Interviewer: The target is a bacterial acyl carrier protein: MTQVDTSLSESIAKLIEQASSGLVTQQLALDERSNLLEKGFSSLSFLQLIDSIETTYGVYIDLEEDTTFLGRVSGIVRFLKEQNVE

The starting nanobody is: EVQLLESGGGEVQPGGSLRLSCAASGFTLSDYDNSWYRQAPGKQREWVSTIYKDGGLLYAESVKGRFTISRDNAKNTLYLQMSSLRAEDTAVYYCATFDLDSGGGTIKLRVYWGQGTLVTVKP

Folding the sequences together gives this model.
């Protein structure tokens, strides 16, 4: 993970903690051994996360497409890089 | 067929009260998480409140203490009791049901929306 990836990962971990109202801490979010659903993300938490990612990075997440990438910080980082977000 | 139909909107004076209903058909509301959203003219849709399938409740800060979400499982109906209404509460109110499905390492989120009911709080 490059220096840029680490900074983006930390930003995303903050959004995850906010979207779950603290249920999933930044440290837990960065633990890639399990996905966010396994950590206790609810449907509302996923919608809040989607909204915050779209707002923060100016991207669109299409729920008709595969959304499994939302389950891990690394998946979200990969998605954002494909959208040319740094 | 899954349908969500809101009702109970109308015009009200500031400080007034309204009760919104969302009748569900084609599925059982209590098997899912259910929410109210609202959209004011020219603004993005805003989350208002959620009742989880386990009965837990959550409210947006802007409505805490004024709005109450509830669900009547026998009638398969979601409610939003609104009191102390303000001009900024003017919006079309939507109910939503969330279907979060997972398996084999996948995450699939689907959201079903009603058509909305207009609430107007006169200036």
């Amino acid at each position: 993970m490059t220096q840029v990836d680490t900074s983006l990962s930390e930003s995303i971990a903050k959004l995850i903690e906010q979207a779950s109202s603290g249920l999933v801490t930044q440290q837990l979010a960065l633990d890639e051994r399990s996905n966010l659903l396994e950590k206790g993300f609810s449907s509302l938490s996923f919608l809040q996360l989607i909204d915050s990612i779209e707002t923060t990075y100016g991207v669109y997440i299409d729920l008709e497409e595969d959304t499994t990438f939302l389950g891990r910080v690394s998946g979200i980082v990969r998605f954002l890089k494909e959208q040319n977000v740094e | 067929e899954v349908q969500l139909l809101e009702s109970g909107g109308g015009e009200v004076q500031p400080g007034g009260s309204l009760r919104l209903s969302c009748a569900a058909s084609g599925f059982t509301l209590s098997d899912y998480d259910n929410s109210w959203y609202r959209q004011a003219p020219g603004k993005q849709r805003e989350w208002v409140s959620t009742i989880y399938k386990d009965g837990g409740l959550l409210y947006a800060e802007s409505v805490k203490g004024r709005f109450t979400i509830s669900r009547d499982n026998a009638k398969n109906t979601l409610y939003l009791q609104m009191s102390s209404l303000r001009a900024e509460d003017t919006a079309v109110y939507y109910c939503a049901t969330f279907d979060l499905d997972s398996g084999g390492g996948t995450i699939k989120l689907r959201v079903y929306w009603g058509q909305g009911t207009l609430v107007t709080v006169k200036p």

Designer: All structures and binding effects here are computed predictions, not measurements.

Interviewer: What does the binder substitution I107V do?

Designer: Ile107, in CDR3, rests against target Phe46, and its backbone hydrogen-bonds to Thr67 and Thr68. The variant ranks far worse, with no reliable pose. Losing a methyl group may loosen the packing in this version of the loop.

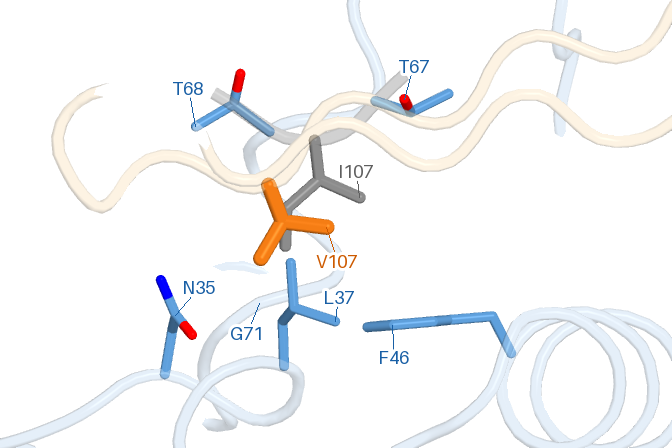
I107V near target Phe46, Thr67 and Thr68, with the old side chain gray, the new one orange and target residues blue. Dashes in these pictures mark polar contacts in a single prediction; some don't hold up in repeat predictions, and the text doesn't count them.

Interviewer: And S102N+I107V?

Designer: This also changes CDR3's Ser102, which grazes target Leu37. The pair is predicted to bind worse than the start. The smaller loss suggests asparagine helps, but the pose is too uncertain to say how.

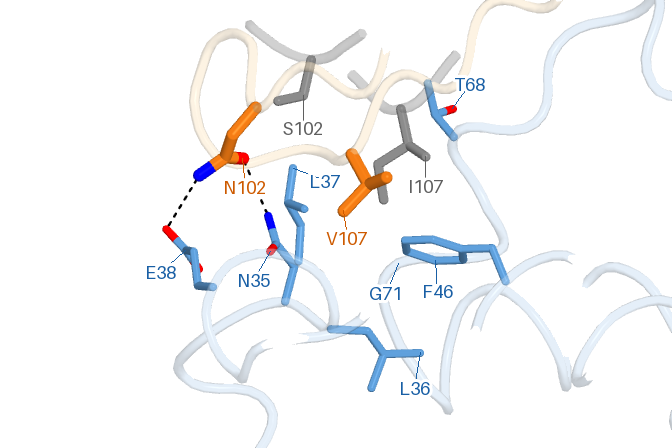
S102N+I107V near target Asn35, Leu37, Glu38 and Phe46.

Interviewer: What about F98I+D101G+I107V?

Designer: In CDR3, Phe98 contacts target Ser43, Leu44 and Leu47, Asp101 has no steady partner, and Ile107 meets target Phe46. The modelled interface improves, making this the current lead.

Ile98 keeps target Ser43 and Leu47, Gly101 brushes Leu37, and Val107 nestles against Asn35, Phe46 and Gly71. The backbones of binder Gly105 and Leu109 gain hydrogen bonds to target Asn35 and Thr67, respectively, while binder Tyr52 leaves Leu44. Glycine's flexibility may let the loop resettle around valine, though no single substitution can take the credit.

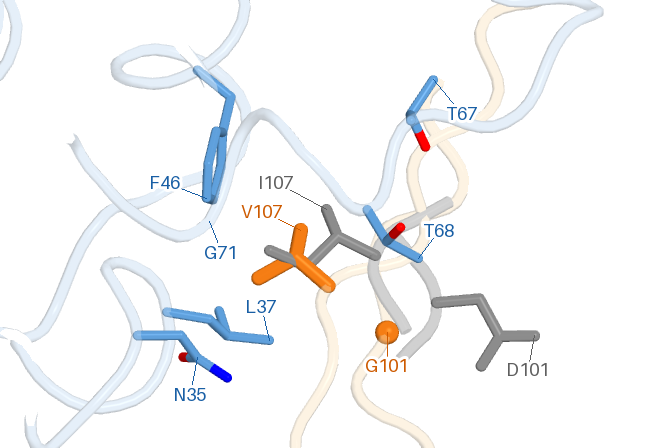
I107V and D101G near target Asn35, Leu37, Phe46 and Gly71.

Interviewer: How does G105A+L109Y+R110K fare on that lead?

Designer: Gly105 and Leu109 make those backbone bonds. Leu109 also touches target Leu63, and Arg110 skims Leu63 and Glu64. The modelled interaction gets much weaker, without a dependable pose. Crowding by tyrosine is one possible cause.

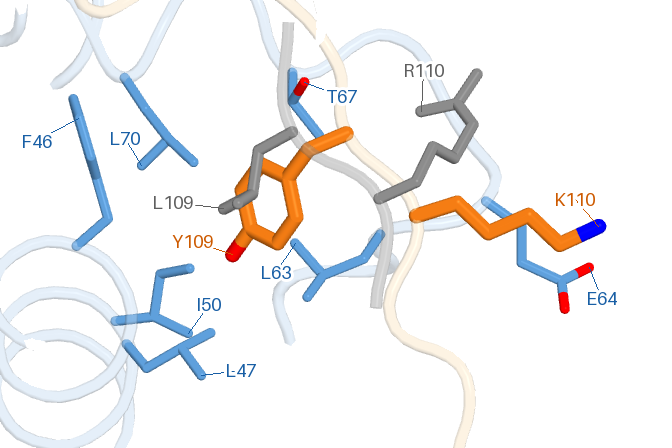
L109Y and R110K, laid onto the earlier pose, near target Leu63, Glu64 and Thr67.

Interviewer: What happens with L29F+T106S?

Designer: Leu29, in CDR1, has no stable target contact, while CDR3's Thr106 leans on target Thr68. The ranking is essentially unchanged, so neither is kept. Phe29 stays uninvolved and Ser106 still meets Thr68, suggesting that threonine's methyl is dispensable.

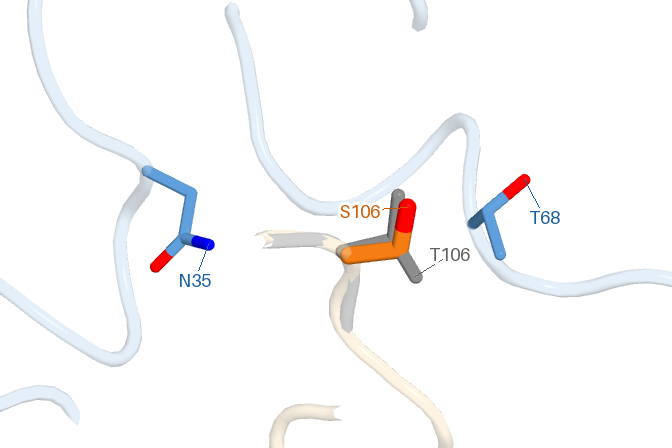
T106S near target Asn35 and Thr68.

Interviewer: And L109W?

Designer: Leu109 lies against target Leu63 and bonds through its backbone to Thr67. Tryptophan is expected to reduce affinity sharply. No convincing pose emerges, but as with tyrosine, an aromatic ring may be too bulky here.

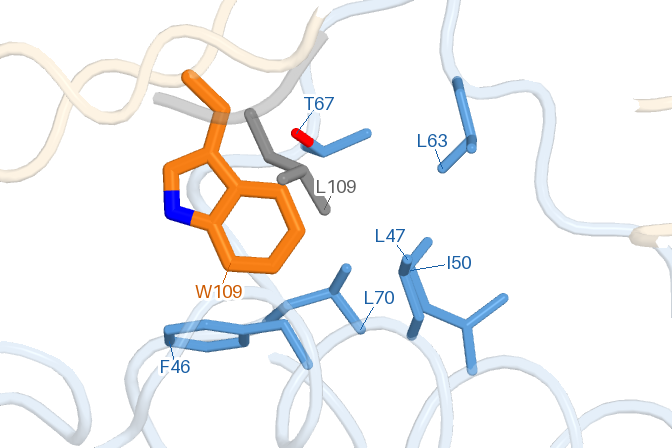
L109W near target Leu47, Leu63 and Thr67.

Interviewer: What does T50V+V107S+V111W do?

Designer: Thr50, in CDR2, grazes target Leu44. In CDR3, Val107 meets target Asn35, Phe46 and Gly71, and Val111 meets Leu47 and Leu63. This variant ranks far worse and cannot be placed reliably. Serine may sacrifice nonpolar packing and tryptophan may clash, but their effects are inseparable.

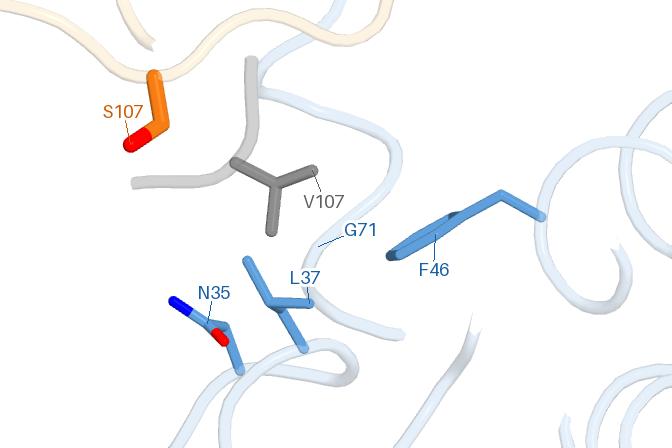
V107S, laid onto the earlier pose, near target Asn35, Phe46 and Gly71.

Interviewer: How about R110L+V111T?

Designer: Arg110 lightly contacts target Leu63 and Glu64, and Val111 sits against Leu47 and Leu63. The modelled interface deteriorates badly, leaving the pose uncertain. Removing a positive charge near glutamate could hurt, as could putting a hydroxyl among leucines.

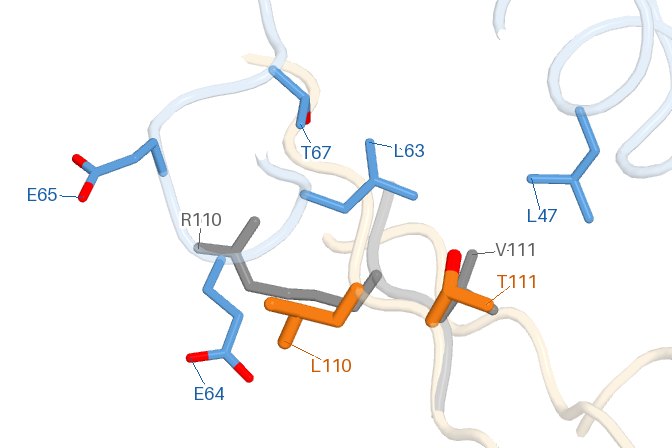
R110L+V111T, laid onto the earlier pose, near target Leu47, Leu63 and Glu64.

Interviewer: And R110I alone?

Designer: It replaces the same arginine beside target Leu63 and Glu64. The variant is predicted to bind far worse, with no trustworthy pose. Such light contacts hardly explain that, though attraction to Glu64 may matter.

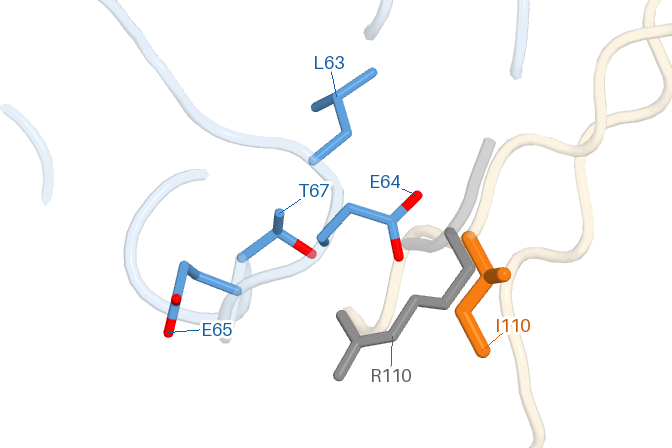
R110I near target Leu63, Glu64 and Glu65.

Interviewer: What does S102N do on the current lead?

Designer: Ser102 only brushes target Asn35 and Leu37. The substitution is expected to enhance affinity and is carried forward. Asn102 hydrogen-bonds to target Asn35 and Glu38 and rests on Leu37, while binder Arg110 gains a salt bridge to target Glu64. The longer amide probably reaches partners that serine cannot.

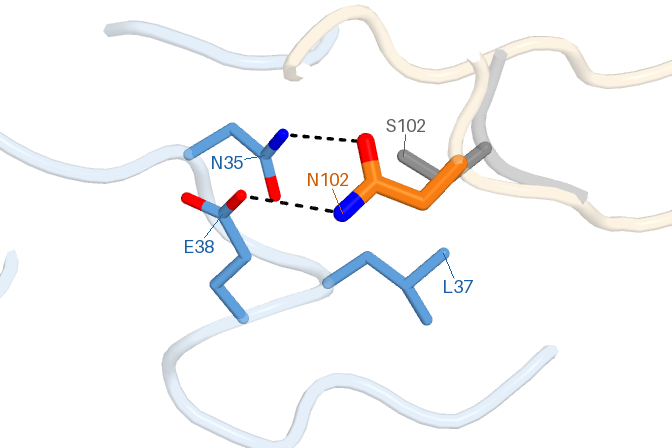
S102N near target Asn35, Leu37 and Glu38.

Interviewer: What about L100N+G105L+V107T?

Designer: CDR3's Leu100 covers target Leu37, Ser43 and Phe46. Gly105's backbone bonds to target Asn35 and Arg72, and Val107 meets Asn35, Phe46 and Gly71. The modelled interaction gets far weaker, and the pose is unresolved. Polar groups may suit Phe46 poorly, and leucine may restrict a turn that glycine allows.

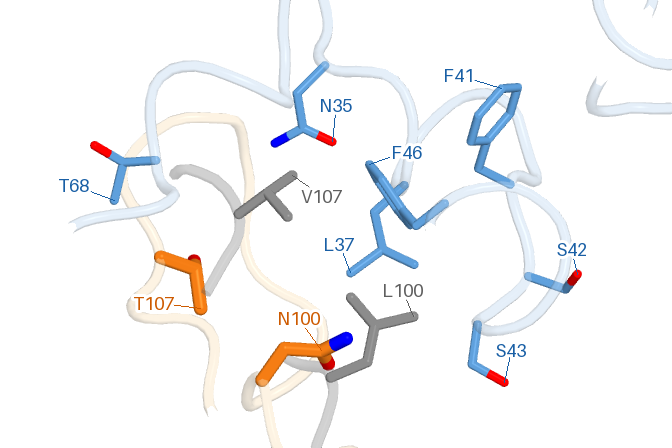
L100N and V107T, laid onto the earlier pose, near target Leu37, Ser43 and Phe46.

Interviewer: And T106E+V107Y+V111T?

Designer: Thr106 touches target Thr68, Val107 occupies its site by Phe46, and Val111 touches Leu63. The combination ranks much worse, with no credible pose. Tyrosine's bulk or threonine's polarity could be responsible.

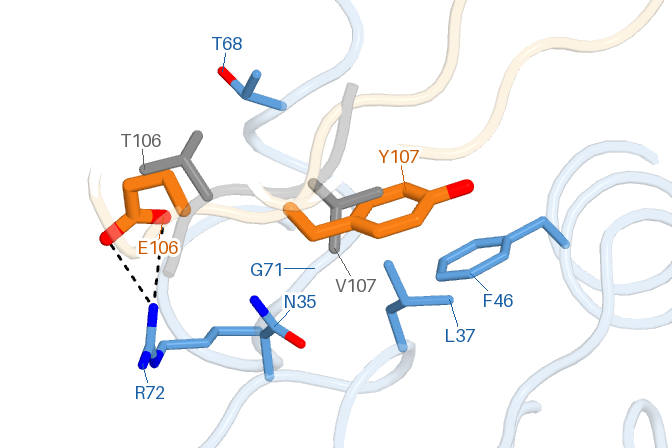
V107Y and T106E near target Phe46, Thr68 and Arg72.

Interviewer: How does T106E+K108V fare?

Designer: Both original CDR3 residues lean on target Thr68. This variant ranks better and becomes the current lead. Glu106 retains that contact, Val108 grazes target Thr67, and binder Asn102 loses its packing against Leu37. These contacts do not explain the gain, though a more negative loop might suit nearby target Arg72.

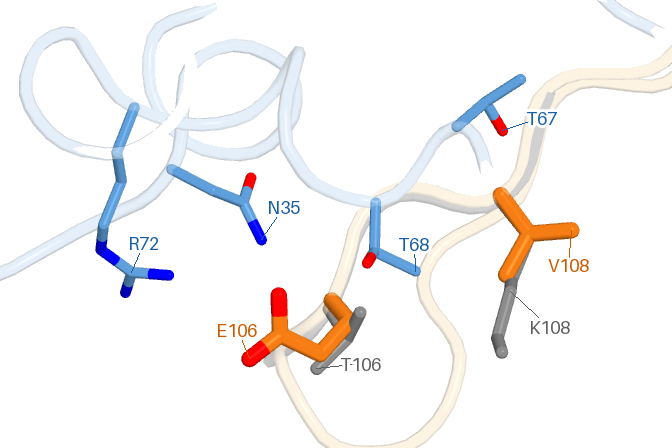
T106E+K108V near target Thr67, Thr68 and Arg72.

Interviewer: What happens with V107W?

Designer: Val107 fits against target Asn35, Phe46 and Gly71. The modelled interface deteriorates greatly. Trp107 reaches target Leu37, Phe46, Leu70 and Gly71 and makes a backbone bond to Thr68. However, binder Asn102 loses its hydrogen bonds to target Asn35 and Glu38, and Gly105 its bond to Asn35. The large ring seems to displace the neighboring loop.

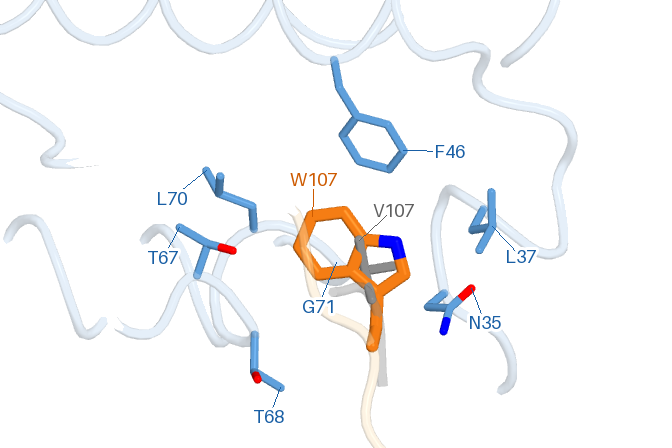
V107W near target Leu37, Phe46, Leu70 and Gly71.

Interviewer: And L100G+G101D+N102D?

Designer: Leu100 covers target Leu37, Ser43 and Phe46, Gly101 skims Leu37, and Asn102 bonds to Asn35 and Glu38. This variant is predicted to bind much worse and has no reliable placement. It probably loses hydrophobic packing while bringing repulsive charges toward target Glu38.

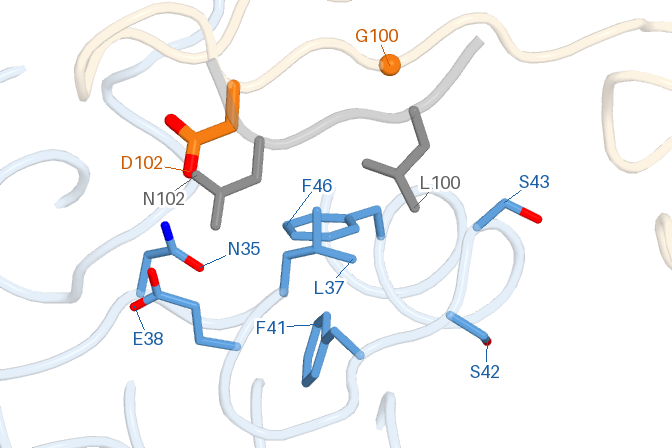
L100G and N102D, laid onto the earlier pose, near target Leu37, Glu38 and Phe46.

Interviewer: What about G101Q+G105D+V107T?

Designer: Gly101 skims target Leu37, Gly105's backbone bonds to Asn35, and Val107 meets Asn35, Phe46 and Gly71. The variant ranks far worse. Gln101 still only skims Leu37, and Asp105's backbone bonds to target Arg72 instead. Thr107 hydrogen-bonds to target Asn35 and touches Leu37 and Phe46, but leaves Gly71. The new polar contacts may not repay the cost of rearranging the loop and shedding water.

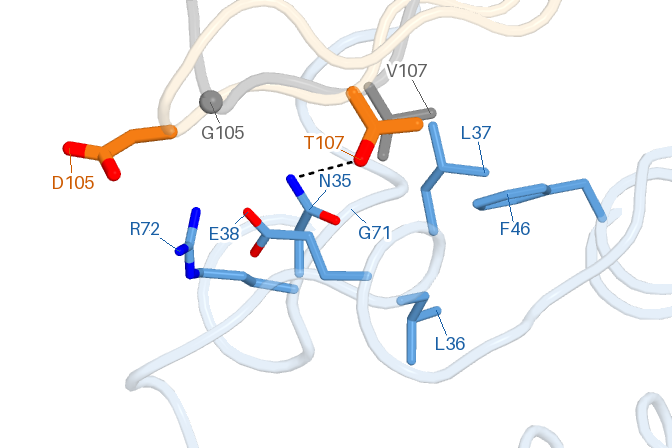
V107T and G105D near target Asn35, Phe46 and Arg72.

Interviewer: Which design is best overall?

Designer: The one carrying F98I+D101G+S102N+T106E+I107V+K108V, which ranks far better than the start and has a confidently modelled interface: EVQLLESGGGEVQPGGSLRLSCAASGFTLSDYDNSWYRQAPGKQREWVSTIYKDGGLLYAESVKGRFTISRDNAKNTLYLQMSSLRAEDTAVYYCATIDLGNGGGEVVLRVYWGQGTLVTVKP

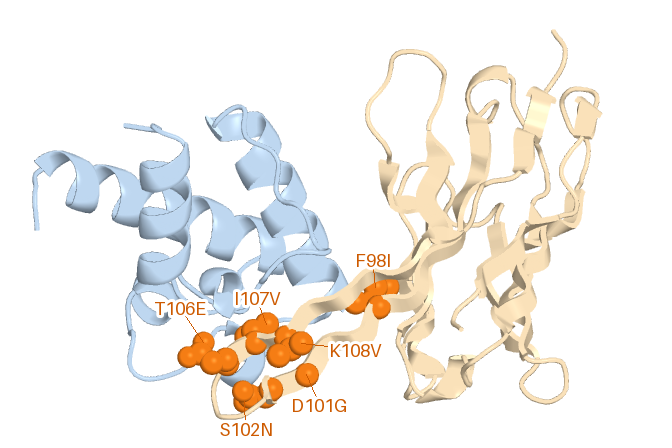
The whole final complex, with the target pale blue, the binder pale orange and side chains differing from the start as orange spheres.

Interviewer: What does this target want from a binder?

Designer: The predictions favor a CDR3 with moderately sized aliphatic side chains: Ile98 against target Ser43 and Leu47, Leu100 and Val107 around Phe46, and Val111 against Leu63. Valine at 107 is favored only in designs that also carry Ile98 and Gly101.

Around that core, they favor Asn102's amide bonding to target Asn35 and Glu38, backbone bonds from Gly105 to Asn35 and from Leu109 to Thr67, Arg110 near Glu64, and the binder's Glu106 and Val108 as a pair. Outside CDR3, binder Asp33, Tyr37, Gln44 and Trp47 meet target Ser43, Leu47, Thr55 and Leu44, respectively, though no variant tests them.

The predictions argue against tryptophan at binder positions 107 and 109, and against replacing Arg110. Less certainly, since these substitutions come in groups, they also disfavor replacing Gly105 or putting polar side chains at 100, 107 and 111.